# Nanobody interface on S-(hydroxymethyl)glutathione synthase

## The site and the starting interface

This site asks a binder to do two things at once. Its exposed strands carry several arginines, which call for acids and hydrogen-bonding groups, but leucines and a methionine sit among them and call for greasy side chains. A good binder has to match both patterns without stranding a charge against grease or a bulky group where there is no room.

The target is S-(hydroxymethyl)glutathione synthase from *Pseudoroseomonas cervicalis*, possibly one domain of it. The enzyme is associated with the reaction of formaldehyde with glutathione. The binder is a nanobody. Every structure and every binding outcome on this page is computed; nothing here has been measured, and whether any design really binds is unknown.

Target sequence: MLTGGCHCGAIRYRAEGRPSHPTLCHCTDCRRSSGAPVVAWFTVATKGFHLLRGAMRYYESSPGVQRGFCDACGCSLSWGQRDGAEIDIATASLDAPEAVPPQDHTWFGSRLPWMQPGDALPRHARERGKGLAE

Starting nanobody: QVKLQESGGGLVQPGESLTLSCAVSVRINDNFFFGWYRQAPGKQREMVASINGDGILYYLDSVKGRFTVSRDNTKNTVKLQMNSLKPEDTAIYYCNALLILGITAEEYWGQGTQVTVSS

Co-folded model of the target and the binder:
Amino acid sequence: MLTGGCHCGAIRYRAEGRPSHPTLCHCTDCRRSSGAPVVAWFTVATKGFHLLRGAMRYYESSPGVQRGFCDACGCSLSWGQRDGAEIDIATASLDAPEAVPPQDHTWFGSRLPWMQPGDALPRHARERGKGLAE
Amino acid sequence: QVKLQESGGGLVQPGESLTLSCAVSVRINDNFFFGWYRQAPGKQREMVASINGDGILYYLDSVKGRFTVSRDNTKNTVKLQMNSLKPEDTAIYYCNALLILGITAEEYWGQGTQVTVSS
Repeated sequence: MLTGGCHCGAIRYRAEGRPSHPTLCHCTDCRRSSGAPVVAWFTVATKGFHLLRGAMRYYESSPGVQRGFCDACGCSLSWGQRDGAEIDIATASLDAPEAVPPQDHTWFGSRLPWMQPGDALPRHARERGKGLAE
Repeated sequence: QVKLQESGGGLVQPGESLTLSCAVSVRINDNFFFGWYRQAPGKQREMVASINGDGILYYLDSVKGRFTVSRDNTKNTVKLQMNSLKPEDTAIYYCNALLILGITAEEYWGQGTQVTVSS
């Protein structure tokens, strides 16, 4: 069981179940939504994600896709399909983010050229299963 | 230290109702999240209902419309009303609390109470 929240504490959550697909996402949408060069995500079943305090505000970033954030402090927290069975959670919003290290890079083909990871993790040009980037 | 004590379990016939109660050993407030979990033999523990400090409710799809969770901060109790019980609701039911402490939280579990719905 994992807990986390936004920067200001207005939103607190628990994430239950085995986290899956922990990744470093380099996609343009993640970069623009967070203002960061890369975002770490992990996935849980939506039924295992519970708000302990507060409510997220959502931005529909593409048809049927919503990004959850705290409207008090701006912290980006989630990504997912509207009514989807899974939800991605920003790893850095965990109370103990070291518990869920990324296992690969996604959308590496969109990587900023000055972002040169020093790890040996698999590098997918887009989502998983769409070819590896060099 | 927060202690949770469940009561109200038992053996019932299909279609009957039970009310589970969870007594909380400290004064409860909006920093508490409460959940009811159940675990049937050979299955993983699952959250069936919860209520957060803002009054936001969650229900597992299979119990929606049959189960109602509530909290009474003045009586330091959390309740689960279970109506139209089915044999598949048979499980040990646990009260769970998370106390929010800023950027951390403390989790507490009750000992569990058995609910058996005859087949």

Binder numbering runs sequentially along the chain and is not a standard antibody scheme.

In the starting model, binder Asn31 (CDR1) hydrogen-bonds to target Arg53, and framework Tyr37 hydrogen-bonds to target Arg14 and Glu16. CDR2 lies along target His50 to Gly54. CDR3 covers target Met1, Arg12 and Arg14, with binder Glu107 forming a salt bridge to Arg14.

## CDR1, CDR2 and CDR3 over the leucine strand

The first mutant is F33N + L98I. Binder Phe33, in CDR1, lies against target Arg14, His50, Leu51 and Leu52. Binder Leu98, in CDR3, fills the space between target Met1, Arg14 and Leu52. The F33N + L98I variant is likely to bind the target more avidly than the starting design, and it becomes the current lead. Asn33 now touches only Leu52, while Ile98 keeps all three of Leu98's neighbors. Elsewhere, binder Ala105 gains contact with target Thr3, Ile100 loses Leu52, and Gly102 loses its backbone hydrogen bond to Arg12. The contact list gets no richer overall, so it does not explain the gain, and the two mutations cannot be credited separately.

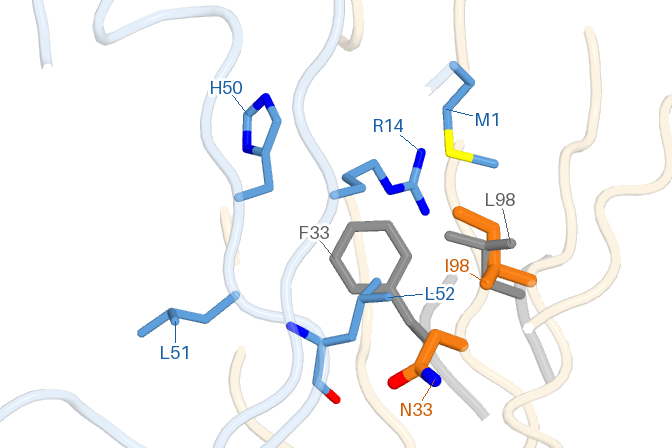
Close-up of F33N and L98I, with the old side chains gray, the new ones orange, and target Met1, Arg14, His50, Leu51 and Leu52 blue. The close-ups each come from a single predicted structure, whose polar contacts are dashed; the text goes by what most predictions agree on, which may be fewer bonds.

The next mutant, N52F, is in CDR2. Binder Asn52 uses its side chain to hydrogen-bond to the backbone of target Leu51 and also rests on Leu52. The binder bearing N52F is predicted to underperform the current lead by a wide margin, so the lead stands. The model no longer places the nanobody with any confidence, which leaves no new contacts to read. A plausible reason is that phenylalanine offers grease for Leu52 but has no polar group to replace the amide's hydrogen bond.

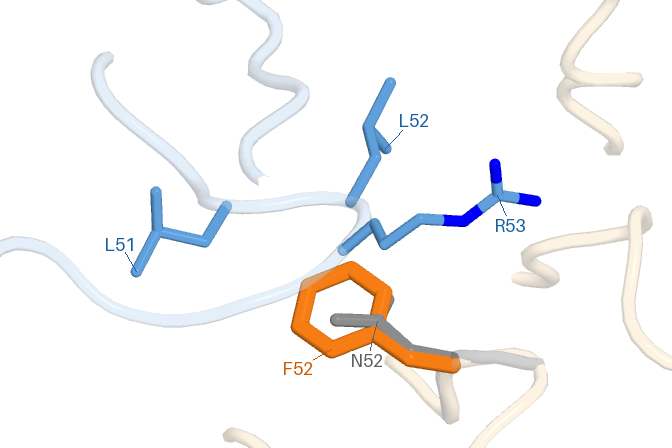
Close-up of N52F laid onto the earlier design's pose, with target Leu51, Leu52 and Arg53.

N33L + E107D returns to CDR1 and CDR3 together. In the current lead, binder Asn33 touches target Leu52 and binder Glu107 lies against Met1. Swapped into the current lead, the N33L + E107D change is predicted to impair binding severely, and it is not kept. The binding pose becomes uncertain. Aspartate keeps glutamate's charge on a shorter side chain, and leucine trades a polar group for a greasy one; either change could be responsible, and this mutant cannot say which.

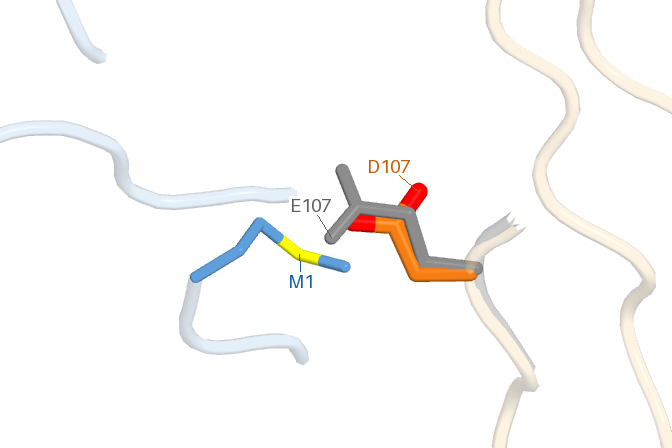
Close-up of E107D laid onto the earlier design's pose, with target Met1.

N52D goes back to the CDR2 asparagine, with its hydrogen bond to the Leu51 backbone and its contact with Leu52. The N52D variant is likely to bind the target far less avidly than the current lead, which stays in place. Again no dependable pose emerges. Aspartate is almost the same size as asparagine, so size is an unlikely culprit. The inference is that this spot needs a neutral amide, and that a negative charge next to leucine is poorly placed.

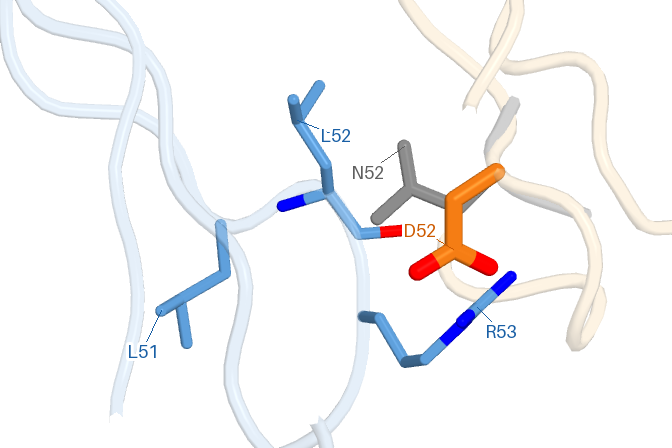
Close-up of N52D laid onto the earlier design's pose, with target Leu51, Leu52 and Arg53.

Y58W is also in CDR2, where binder Tyr58 lies against target His50. The binder bearing Y58W is predicted to fall far short of the current lead, and the mutation is dropped. The modelled complex loses its definition. Both residues are aromatic, so the likelier problem is tryptophan's greater bulk or the loss of tyrosine's hydroxyl, though no contact shows which.

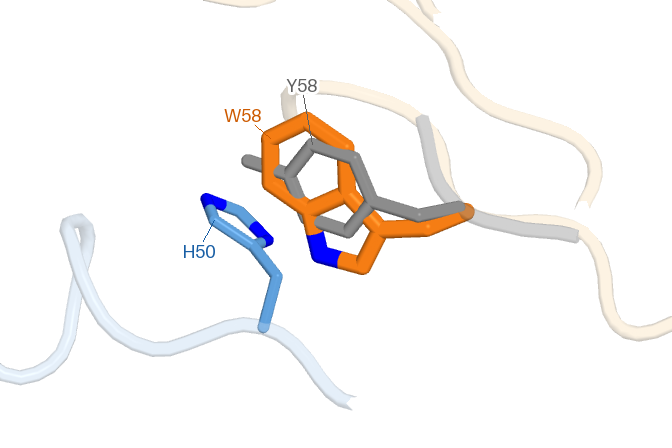
Close-up of Y58W laid onto the earlier design's pose, with target His50.

## CDR3 and its neighbors, from Met1 to His7

I98Y + T104S changes two CDR3 positions. Binder Ile98 sits among target Met1, Arg14 and Leu52, while binder Thr104 hydrogen-bonds to Arg12 through its backbone. Swapped into the current lead, the I98Y + T104S change is predicted to impair binding heavily, and the lead is unchanged. Neither residue can be placed reliably. Tyrosine is much larger and more polar than isoleucine, which may not suit a greasy pocket, but the pair leaves the blame open.

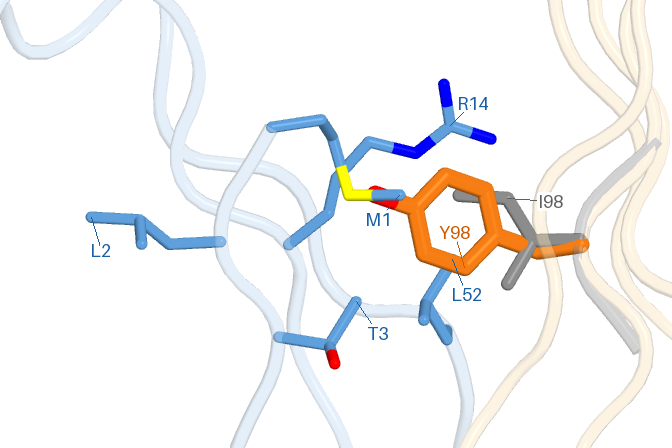
Close-up of I98Y laid onto the earlier design's pose, with target Met1, Leu2, Thr3, Arg14 and Leu52.

I103Y lies further along CDR3, where binder Ile103 makes only glancing contact with target Arg12 and Asp95. The I103Y variant is likely to bind the target more avidly than the current lead, and it takes over as the lead. Tyr103 now hydrogen-bonds through its side chain to the backbone of target His7, while framework Met47 loses a contact with Arg14. The probable reason is that tyrosine's hydroxyl gives this position a polar partner that isoleucine cannot have.

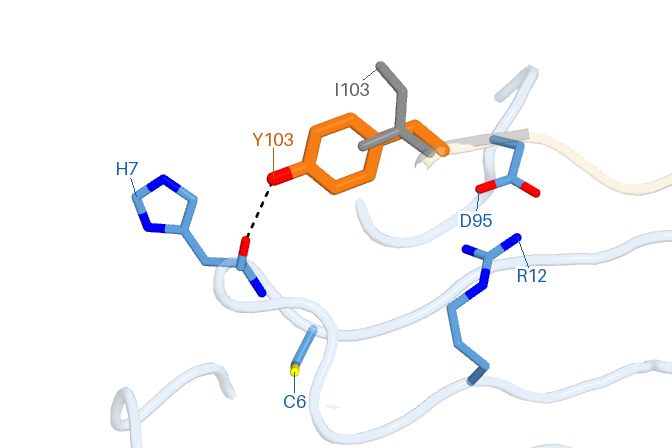
Close-up of I103Y, with target Cys6, His7, Arg12 and Asp95.

D30Q + D54H removes two acids. Binder Asp30, in CDR1, comes only marginally close to target Arg53, while binder Asp54, in CDR2, hydrogen-bonds to the backbone of target Gly54. The binder bearing D30Q + D54H is predicted to underperform the current lead by a large margin, and neither mutation is carried forward. The pose cannot be trusted. Losing negative charge near an arginine is a reasonable suspect, but the two positions are not separated.

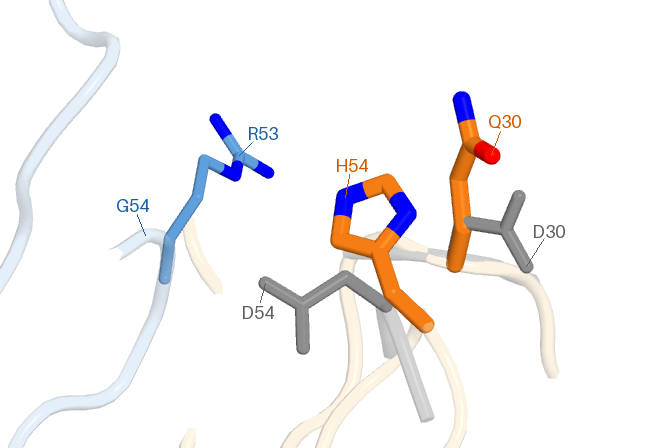
Close-up of D30Q and D54H laid onto the earlier design's pose, with target Arg53 and Gly54.

N52D + I100V puts the acid at position 52 into the newer lead, together with a trim in CDR3. Binder Asn52 has the same Leu51 and Leu52 contacts as before, and binder Ile100 lies against target Arg12 and Arg53. Swapped into the current lead, the N52D + I100V change is predicted to impair binding drastically, so the lead remains. No stable arrangement is found. The result agrees with the earlier N52D mutant, and the effect of the slightly smaller valine stays hidden behind it.

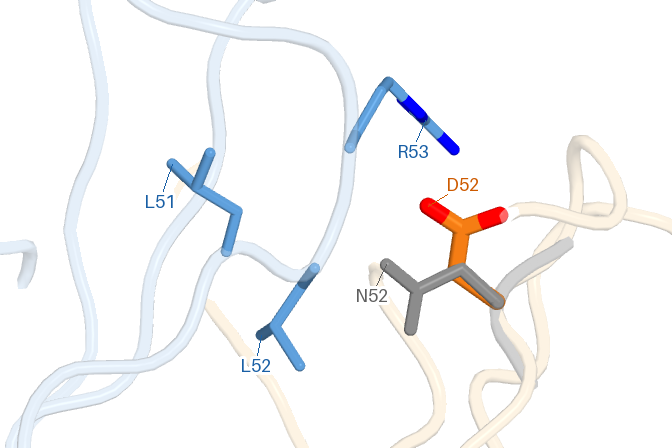
Close-up of N52D laid onto the earlier design's pose, with target Leu51, Leu52 and Arg53.

G102S adds a side chain to a CDR3 glycine that makes only slight contact with target Arg12. The G102S variant is likely to bind the target much less avidly than the current lead, which is retained. The nanobody has no settled position in the model. With so little contact to lose, the cause may lie in the loop itself, where glycine has no side chain to accommodate and serine does.

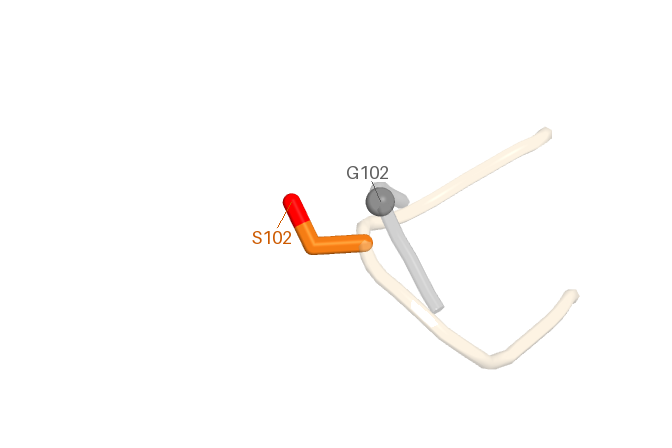
Close-up of G102S laid onto the earlier design's pose, with no target residue near enough to be drawn.

Y103S + E107V strips two groups from CDR3. Binder Tyr103 hydrogen-bonds to the backbone of target His7, while binder Glu107 touches Met1 and forms a salt bridge with Arg14. The binder bearing Y103S + E107V is predicted to do far worse than the current lead, and both mutations are left out. The interface is no longer resolved. Valine cannot form a salt bridge, and serine is far smaller than tyrosine; both losses may matter, in unknown shares.

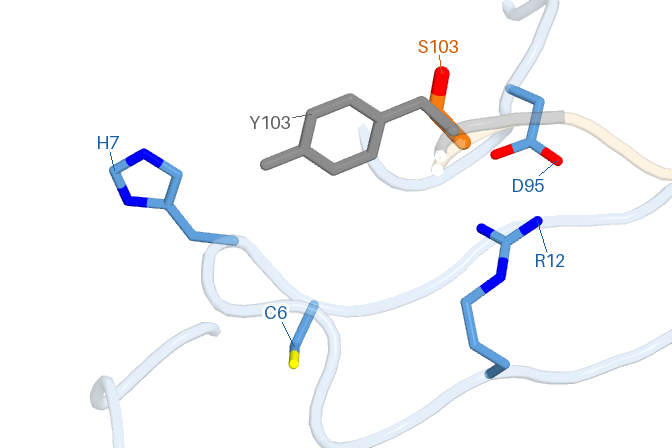
Close-up of Y103S laid onto the earlier design's pose, with target Cys6, His7, Arg12 and Asp95.

## Position 104 beside Arg12

T104S now appears alone. Binder Thr104 hydrogen-bonds to target Arg12 through its backbone. Swapped into the current lead, the T104S change is predicted to boost binding, and the serine version becomes the lead. Ser104 makes the same backbone hydrogen bond, so the contacts do not account for the gain. Serine is a slightly smaller residue that keeps the hydroxyl, which may ease the fit.

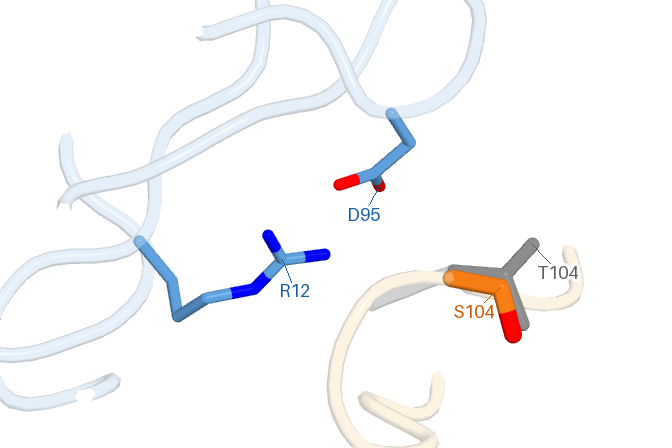
Close-up of T104S, with target Arg12 and Asp95.

S104G removes the side chain altogether from the residue whose backbone holds Arg12. The S104G variant is likely to bind the target less avidly than the current lead, so serine stays. The backbone hydrogen bond survives, which means its loss is not the explanation. Perhaps the small hydroxyl side chain itself is of use here.

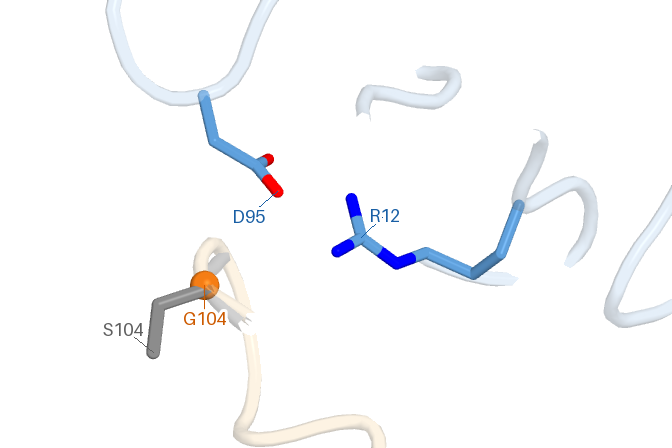
Close-up of S104G, with target Arg12 and Asp95.

S104L tries a large greasy side chain at the same place, again starting from the backbone hydrogen bond to Arg12. The binder bearing S104L is predicted to underperform the current lead, and it is set aside. The hydrogen bond is once more intact. Leucine brings bulk without polarity, a likely mismatch beside a charged arginine.

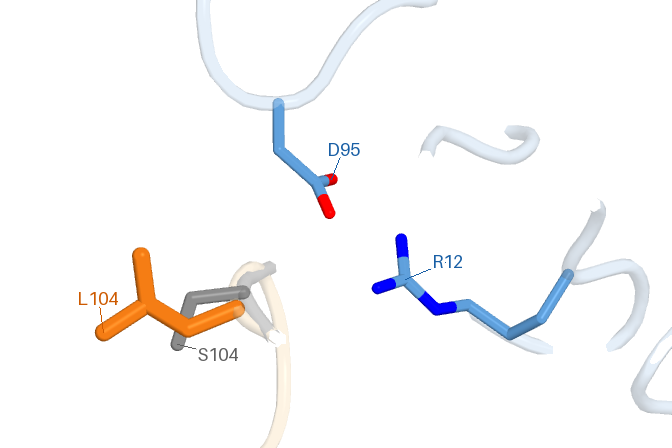
Close-up of S104L, with target Arg12 and Asp95.

## CDR2 and CDR1 at the strand edge

D54T tests the CDR2 aspartate by itself. The side chain of binder Asp54 hydrogen-bonds to the backbone of target Gly54. Swapped into the current lead, the D54T change is predicted to impair binding, and aspartate is kept. Thr54 holds no lasting contact with the target. Threonine has a hydroxyl but no charge, and that seems not to be enough here.

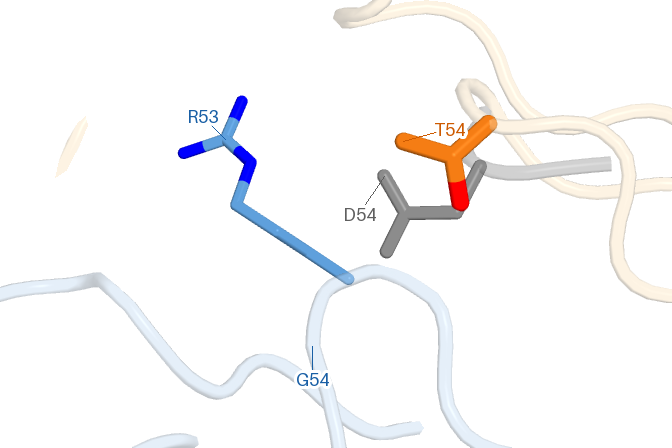
Close-up of D54T, with target Arg53 and Gly54.

N33Y puts an aromatic ring back into CDR1, where binder Asn33 touches only target Leu52. The N33Y variant is likely to bind the target less avidly than the current lead, which is unchanged. Tyr33 does reach more of the target, touching Arg14, His50 and Leu52. The contacts therefore do not explain the drop; the inference is only that extra aromatic surface does not pay for itself here.

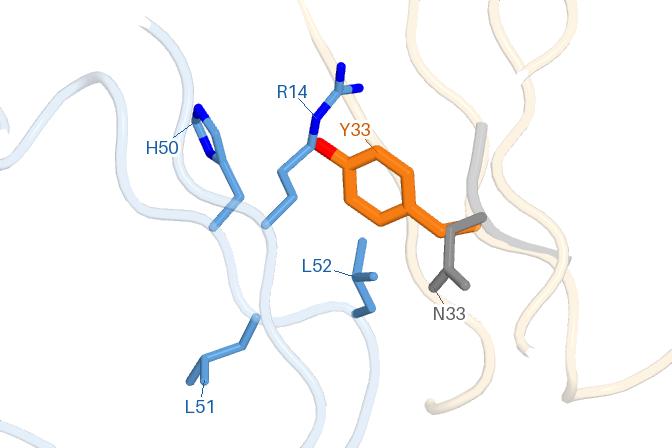
Close-up of N33Y, with target Arg14, His50, Leu51 and Leu52.

The best design overall is the T104S mutant, which carries F33N + L98I + I103Y + T104S relative to the start. It is predicted to bind far better than the starting design.

Final nanobody: QVKLQESGGGLVQPGESLTLSCAVSVRINDNFNFGWYRQAPGKQREMVASINGDGILYYLDSVKGRFTVSRDNTKNTVKLQMNSLKPEDTAIYYCNAILILGYSAEEYWGQGTQVTVSS

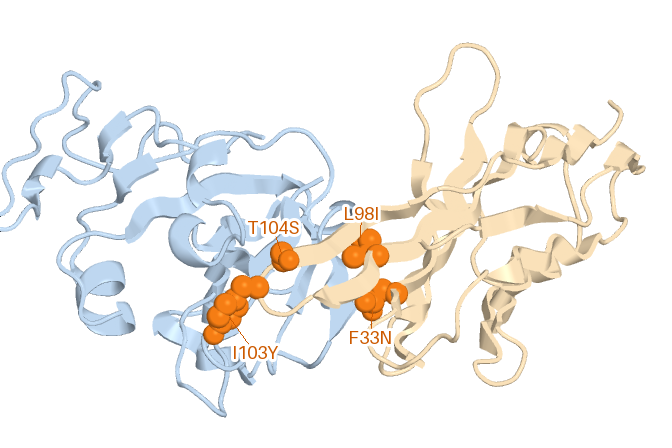
The whole final complex, with the target pale blue, the binder pale orange, and the side chains that differ from the start shown as orange spheres.

## What this target wants from a binder

The predictions favor a polar CDR2 against the Leu51–Gly54 stretch of the target. Binder position 52 wants a neutral amide: phenylalanine and aspartate both fail there. Position 54 wants aspartate; threonine alone is worse, and histidine fails in a pair. Tyrosine is the better choice at 58, on the evidence of one tryptophan mutant.

In CDR3, the predictions favor a compact greasy residue at 98 among Met1, Arg14 and Leu52, though isoleucine and the asparagine at 33 arrive together and share the credit. Tyrosine suits 103, where it reaches the His7 backbone. Serine suits 104 better than threonine, glycine or leucine, even though all four keep the same backbone hydrogen bond. Glycine is best left at 102, and glutamate is the cautious choice at 107, since its replacements were tried only in pairs.

The main things to avoid are a negative charge at 52, bulk at 104, and large aromatics at 33 added just to gain contacts. More contact is not always predicted to mean better binding on this site.